# Shaping a minibinder against an alpha/beta hydrolase

Our target was an alpha/beta hydrolase from Bacillota, or possibly one domain of it. The site was a largely hydrophobic surface where helices meet beta strands, bordered by loops and charged residues.

Here is the target sequence: MKTTKFYLAKIPVIIWSVESDKVFIYVHGKMSNKESAKLFASIAQSRGYQTISFDLPEHGERKDENYRCNVFNGVFDLRQISAYALANWKTVSLYACSLGAYFSLQAYKDCINCRYGISYQKYV

And here is the starting binder, 65 residues in three helices: MSKEIMKALDKVLKGEIKKEDFFELFYKVNKEIIEEAGISKEEKFEALDESIDFIREFKKAQKNQ

Predicted starting complex, target first:
């Protein structure tokens, strides 16, 4: 499966799959990282979606940062990723697990323009 | 509100409520955002239906890993 890795500011990002006008934002849960989106991305690809995943604060490549995994930082990062997705894809959906779902609920509480998708949650 | 949506989604995935009831709830809660984005009710319901089918497939695949 094609992958493109880059940094959105300090946020490590993977875009999965070949180009499409549809994307899922994948928000990983605690004790996980952006690479955990692989299975999700393979199924998304079969349905014509790309997937964008990123490392939450203190996870993946960010374990040595002084950027704590709290609601303010998590929501700020998700808003940056969401803005990037809305700028680059026609259709944007979101899937989130546990900790990622908590940040997603807080982010959308402030009326972020999210056109699509179901946030799936697995609470801790 | 977001808790209500997530609880309803869980119930749909368990077969405890109909997808259509979830679609109406989702639309009601997010109406302003969906309309501001220029998305019709029908387009949104189609996207939600596709997403539910996707989530069911993904969760089945997770169990088999």
């Amino acid at each position: 499966m094609k992958t493109t890795k880059f940094y959105l500011a300090k946020i490590p990002v993977i875009i999965w799959s070949v180009e499409s006008d549809k994307v899922f934002i994948y928000v990983h849960g605690k004790m996980s990282n952006k690479e955990s989106a692989k299975l999700f991305a393979s199924i998304a690809q079969s349905r014509g979606y790309q997937t964008i995943s990123f490392d939450l604060p203190e996870h993946g490549e960010r374990k040595d940062e002084n950027y704590r995994c709290n609601v303010f930082n998590g929501v700020f990062d998700l808003r940056q990723i969401s803005a990037y997705a809305l700028a680059n894809w026609k259709t944007v959906s979101l899937y989130a697990c546990s900790l990622g779902a908590y940040f997603s609920l807080q982010a959308y509480k402030d009326c972020i323009n999210c056109r699509y998708g179901i946030s799936y949650q697995k609470y801790v | 509100m977001s808790k209500e949506i997530m609880k309803a989604l869980d119930k749909v995935l368990k077969g405890e409520i109909k997808k259509e009831d979830f679609f109406e709830l989702f639309y009601k809660v997010n109406k302003e955002i969906i309309e501001e984005a220029g998305i019709s009710k029908e387009e949104k319901f189609e996207a939600l239906d596709e997403s539910i089918d996707f989530i069911r497939e993904f969760k089945k695949a997770q169990k088999n890993q």

Every structure and outcome here was computed, with each mutation's effect inferred from a predicted interface rather than measured. Mutations always refer to the binder, and each variant was made from the best design so far and compared with it.

## The third helix and the hydrophobic face

The first variant, F58Y with K59L, was predicted to bind more strongly than the start. Both positions lie in the third helix. Y58 kept the phenylalanine's contacts with target L39, F40, I43 and Y95, while L59 grazed Y95, where lysine had made no lasting contact. A little more hydrophobic cover may have helped, though the contacts changed too little to say. Both mutations were carried forward.

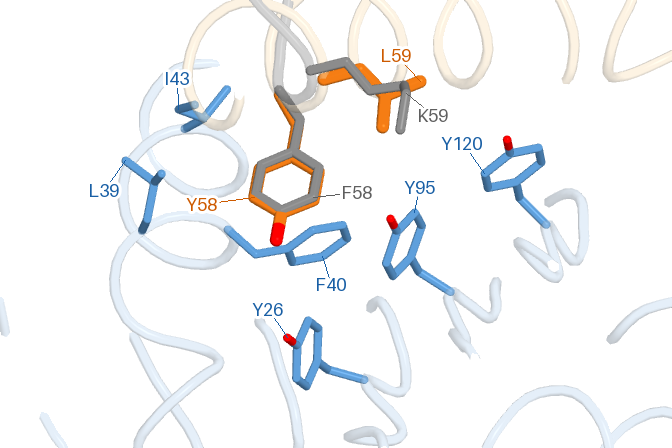
F58Y and K59L near target L39, F40, I43 and Y95, with old side chains in gray, new ones in orange and target residues in blue. Only one of the repeated predictions is pictured each time, with dashes for its possible hydrogen bonds; the discussion ignores those that don't recur across predictions.

The next variant added M6Q, I33D and F54I, and it was predicted to be much the stronger binder. I54 still lay against target F24, F40, A44 and R47, but exchanged I43 for Y49. In the first helix, Q6 only brushed the target, and in the second, D33 gave up a contact with target C111. Meanwhile, binder F26, E43 and S51 gained contacts with target I118, Y116 and F24, respectively. The compact isoleucine may have let the helix settle better, but no mutation could take sole credit. All three stayed.

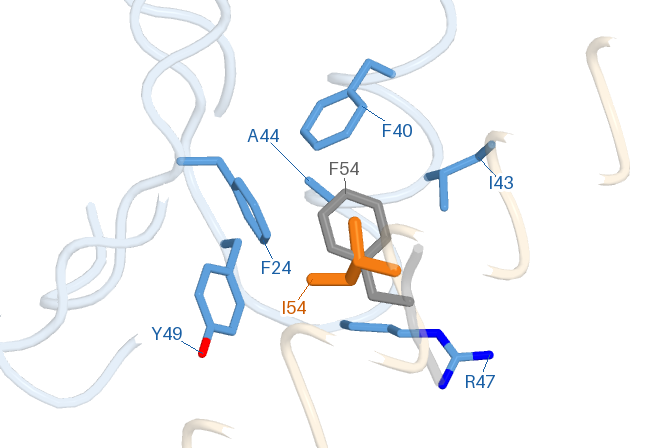
F54I among target F24, F40, I43, A44, R47 and Y49.

If tested, L48M with I54F and Y58S would be expected to come out far behind the best design so far. No reliable bound arrangement emerged, so we could only consider what was removed. L48 had touched target I118, and Y58 had covered the hydrophobic face while by now also hydrogen bonding to target Y26. Earlier designs had accommodated F54, which made losing the ring at 58 a plausible culprit.

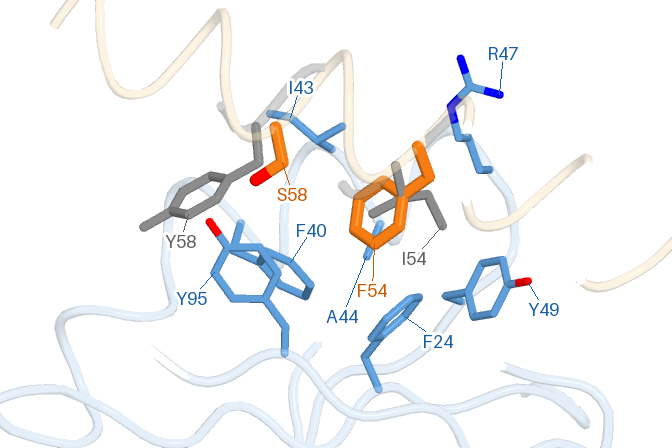
I54F and Y58S beside target F24, F40, I43 and Y95.

## The rim of the site

Once Q6F, E50K and D53A were introduced, the modelled interaction weakened. F6 reached target L105, S119 and Q121, more than glutamine had managed. However, E50K broke a salt bridge to target K22 and a hydrogen bond to Y49, and D53A removed a salt bridge to target R47. Taking two acids from a positively charged rim probably outweighed the extra packing, and the variant was set aside.

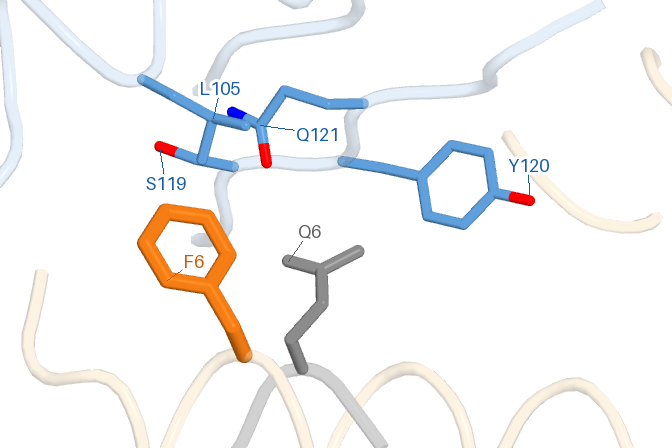
Q6F near target L105, S119, Y120 and Q121.

With Q6M, F23R and Q62V, the binder was predicted to hold the target more tightly. The restored methionine rested on target L105, a suitable hydrophobic partner. R23, in the second helix, made no persistent contact, just like the phenylalanine before it. Position 62 traded faint contacts with target Y95 and K122 for one with L39. These small shifts did not clearly explain the gain, but this became the best design so far.

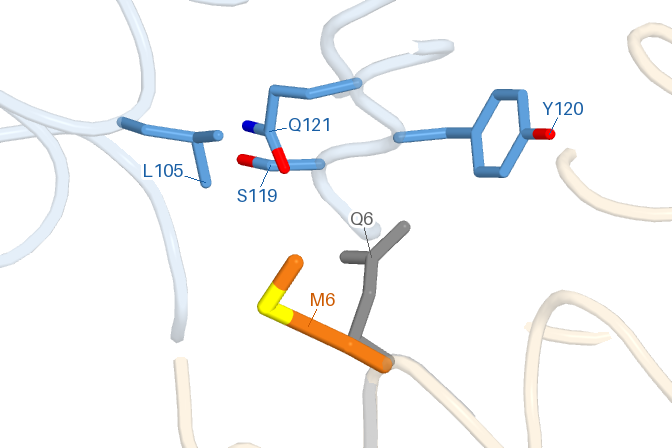
Q6M beside target L105, S119, Y120 and Q121.

## The strands and neighboring loops

D33L, E43Y and I55V together were predicted to make a far looser binder. L33 found target I112, but Y43, early in the third helix, lost the glutamate's salt bridge to target K90 and its contact with Y116. The shorter V55 kept target F24 and Y95 without reaching Y120, and binder D10 and L13 also lost Y120. That tyrosine may help tie the first and third helices into one binding surface. We kept the previous design.

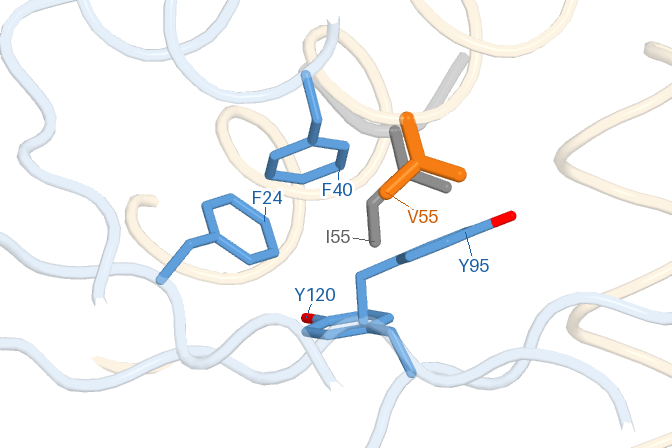
I55V with target F24, F40, Y95 and Y120.

The variant carrying G38M, L48W and S51A was expected to bind much less strongly. M38, in a loop, gained a backbone hydrogen bond to target Y116, and W48 spread from target I118 onto G117. But A51 could not make the serine's hydrogen bond to target S93, and binder E43 and K44 lost their links to target K90 and G117, respectively. The bulky tryptophan may have disturbed these polar contacts. Nothing was retained.

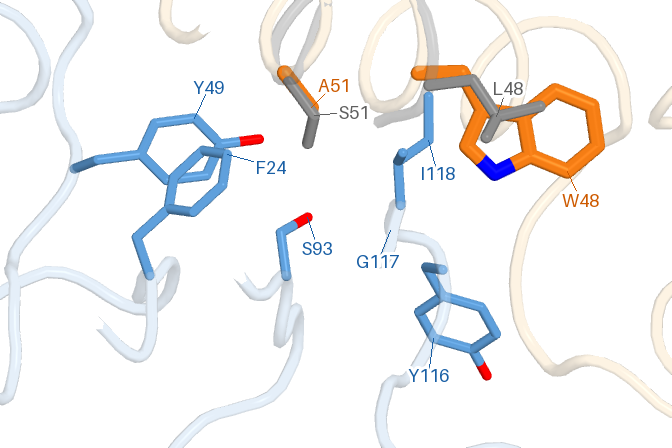
S51A and L48W near target F24, S93, G117 and I118.

Then came F26I, G38Y and S51Y, which gave a much weaker binder in the prediction. I26, in the second helix, lost the phenylalanine's contact with target I118, while Y38 gained K90 and R115 on the target. Y51 traded the hydrogen bond to target S93 for bonds to the backbone of L94 and S119. Binder L9 and F22 also let go of I118, suggesting that the large ring had pushed the surfaces apart. This too was dropped.

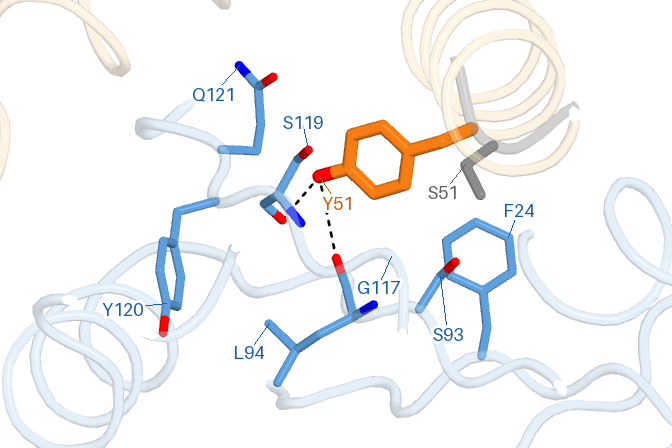
S51Y near target F24, S93, L94 and S119.

In a test, M1W with K44I and S51Y would be expected to fall far behind the best design so far. M1 had lain against target Y108 and S119, whereas W1 only skimmed the surface. I44 lost the lysine's hydrogen bonds to the backbone of target Y116 and G117. Y51 again bonded to the backbone of target L94, and again binder L9 and F22 lost I118. That repetition, with different companion mutations, suggested that position 51 had little room. None of the three was kept.

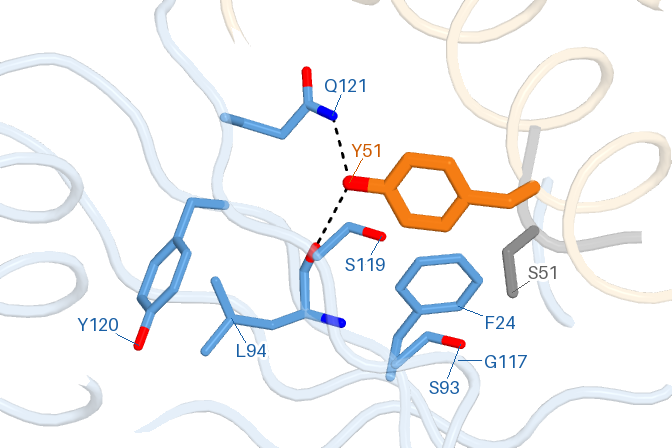
S51Y beside target F24, S93, L94 and S119.

Once F26W, E43Y and L48N went in, predicted binding weakened sharply, and the binder sat in a different orientation. Neither W26 nor the polar N48 held target I118, and Y43 had left target K90 and Y116 for Y108. Changing two hydrophobic partners of I118 at once may have unseated the binder, so we stayed with the earlier design.

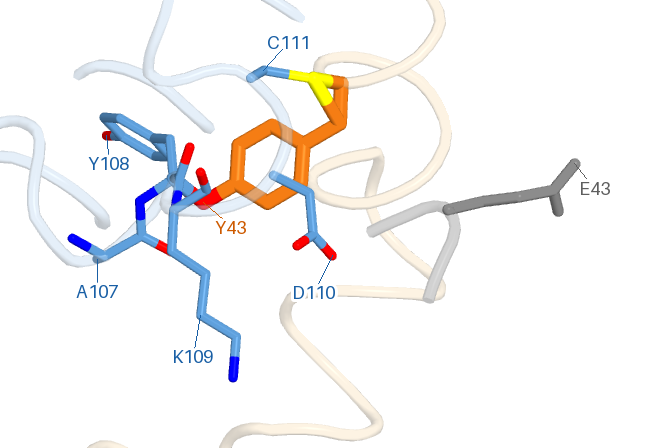
E43Y near target Y108, K109 and D110, with the old binder laid onto the new pose.

## Along the third helix

The variant with L48V, D53V and I54V was computed to bind less tightly. V48 and V54 kept their predecessors' partners, although smaller side chains would fill the space less fully. V53 still touched target R47 but could not form a salt bridge, echoing D53A. Valine is also a poor helix former, so three substitutions in one helix may have added a cost. They were discarded.

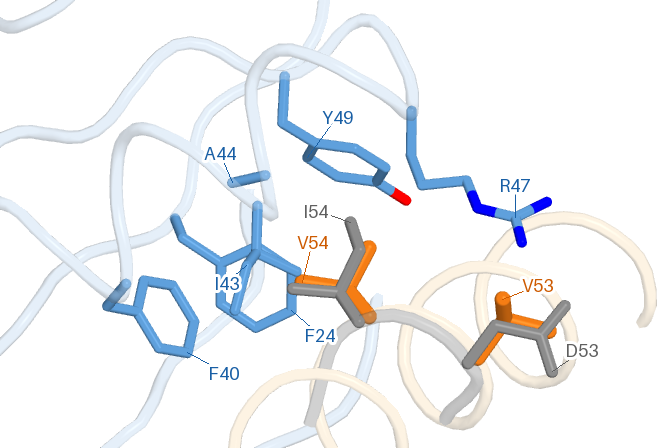
I54V and D53V near target F24, F40, R47 and Y49.

I54F, Y58V and L59K were predicted to leave the binder far looser, and no trustworthy complex emerged. L59 had been lying against target Y95 and K122, but the start had tolerated both K59 and F54. Suspicion therefore fell again on removing the ring at 58, though that change was never made alone. The best design so far stood.

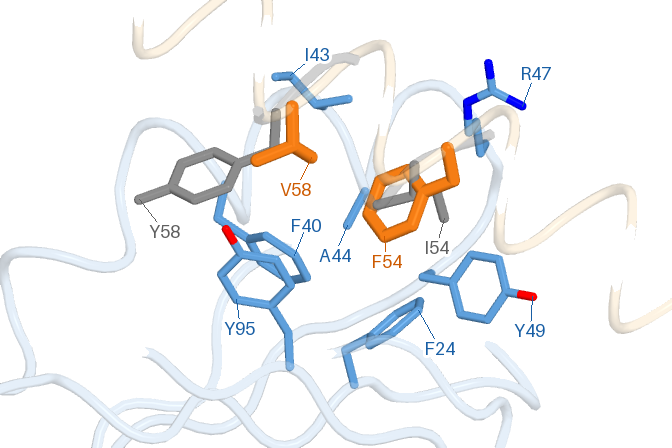
I54F and Y58V beside target F24, F40, I43 and Y95.

The I39F, E43P and I55L variant was computed to bind far less strongly. F39, in a loop, kept target Y116, and L55 kept target F24, Y95 and Y120. P43 lost both of the glutamate's partners, and binder K44 lost its hydrogen bond to target G117. Proline lacks a backbone hydrogen-bond donor and may have distorted the start of the helix. We did not carry these forward.

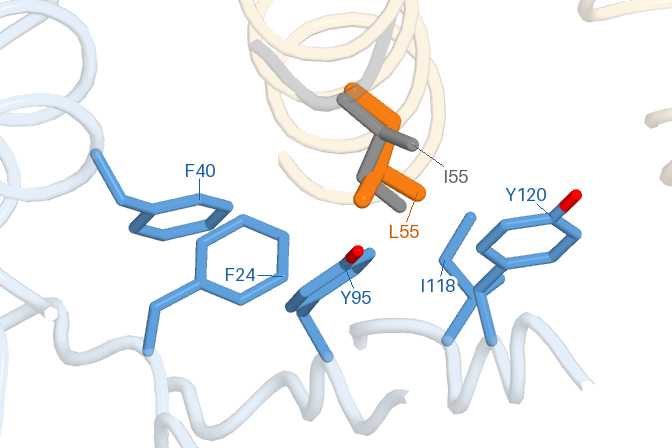
I55L among target F24, Y95, I118 and Y120.

We next saw L13I with E43R, which was predicted to be neither stronger nor weaker. I13, in the first helix, kept the leucine's contact with target Y120. R43 lost the salt bridge to target K90 yet still lay against Y116. So that bridge appeared dispensable, and the Y116 contact, lost with both tyrosine and proline here, may have mattered more. The design stayed unchanged.

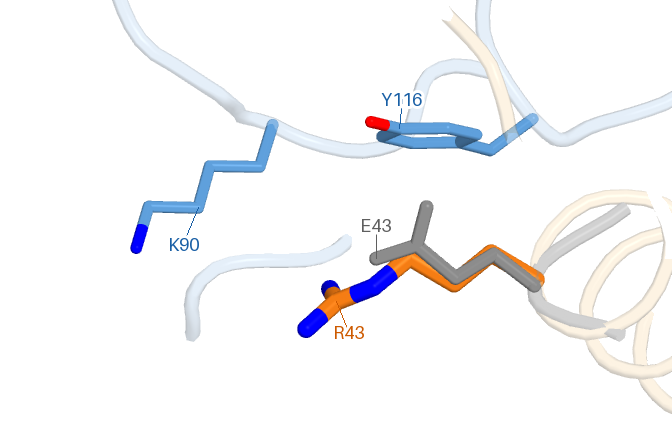
E43R beside target K90 and Y116.

If tested, I5V with I55M and Y58F would be expected to come out level with the best design so far. Position 5 made no lasting contact either way, and M55 reached the same three target aromatics as isoleucine. F58 lost the hydrogen bond to target Y26 but preserved the packing, suggesting that the ring mattered more than its hydroxyl. With no gain, these were not adopted.

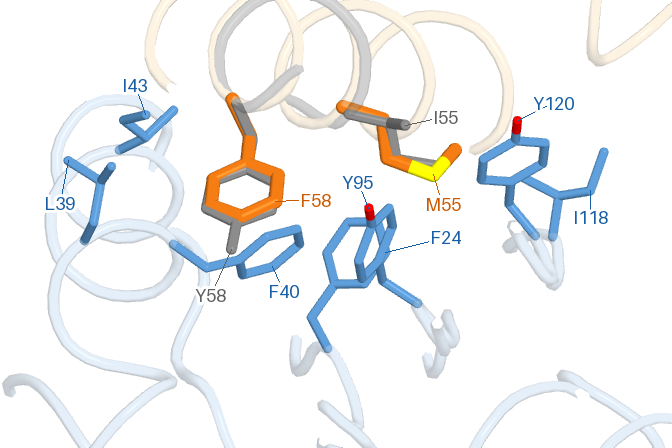
Y58F and I55M near target F24, L39, F40, I43, Y95 and Y120.

Once I39L, A47L and Y58W were introduced, the modelled interaction became much weaker. L39 in the binder moved from target Y116 to R115, while the larger L47 added target T91 and G117 to alanine's contact with Y116. W58 kept the hydrophobic contacts but hydrogen bonded to target Y95 instead of Y26. Binder E43 lost both partners, and binder F26 lost target I118. Extra bulk may have shifted the helix, and the variant was left behind.

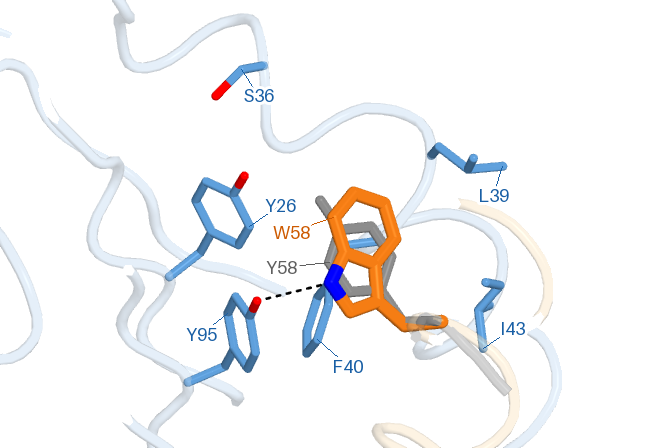
Y58W near target Y26, L39, F40, I43 and Y95.

## What this target wants

The best design overall was the fifth variant, predicted to bind far more strongly than the start, with a confidently modelled interface. It differed from the start by F23R, I33D, F54I, F58Y, K59L and Q62V.

Here is its sequence: MSKEIMKALDKVLKGEIKKEDFRELFYKVNKEDIEEAGISKEEKFEALDESIDIIREYLKAVKNQ

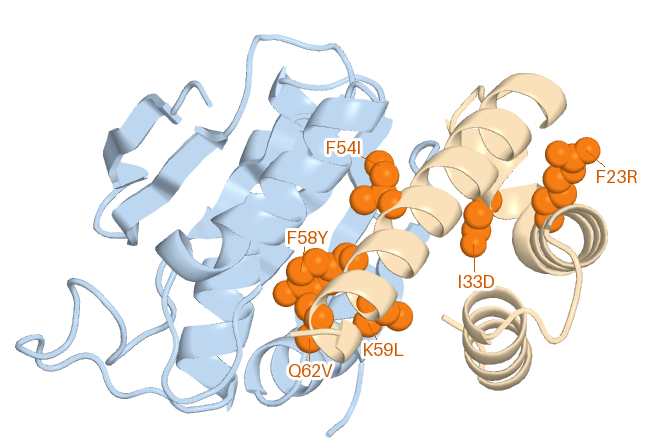
The whole final complex, with the target in pale blue, the binder in pale orange and side chains that differ from the start as orange spheres.

Because the mutations came in groups, the lessons for single positions remained inferences. The predictions favored a third helix laid across the target's hydrophobic face, with isoleucine at 54, isoleucine or methionine at 55, and tyrosine or phenylalanine at 58. They also favored hydrophobic cover for target I118 and Y120, supplied by binder L9, L13, F22, F26 and L48.

Around that core, they favored acids at 50 and 53 facing target K22 and R47, a small serine at 51 bonding to target S93, and lysine at 44 reaching the target's loop backbone. At 43, either glutamate or arginine could rest on target Y116. They disfavored losing the ring at 58, adding bulk at 47, 48 or 51, and placing proline or tyrosine at 43. New contacts seldom compensated for disturbing the ones that already held the helices in place.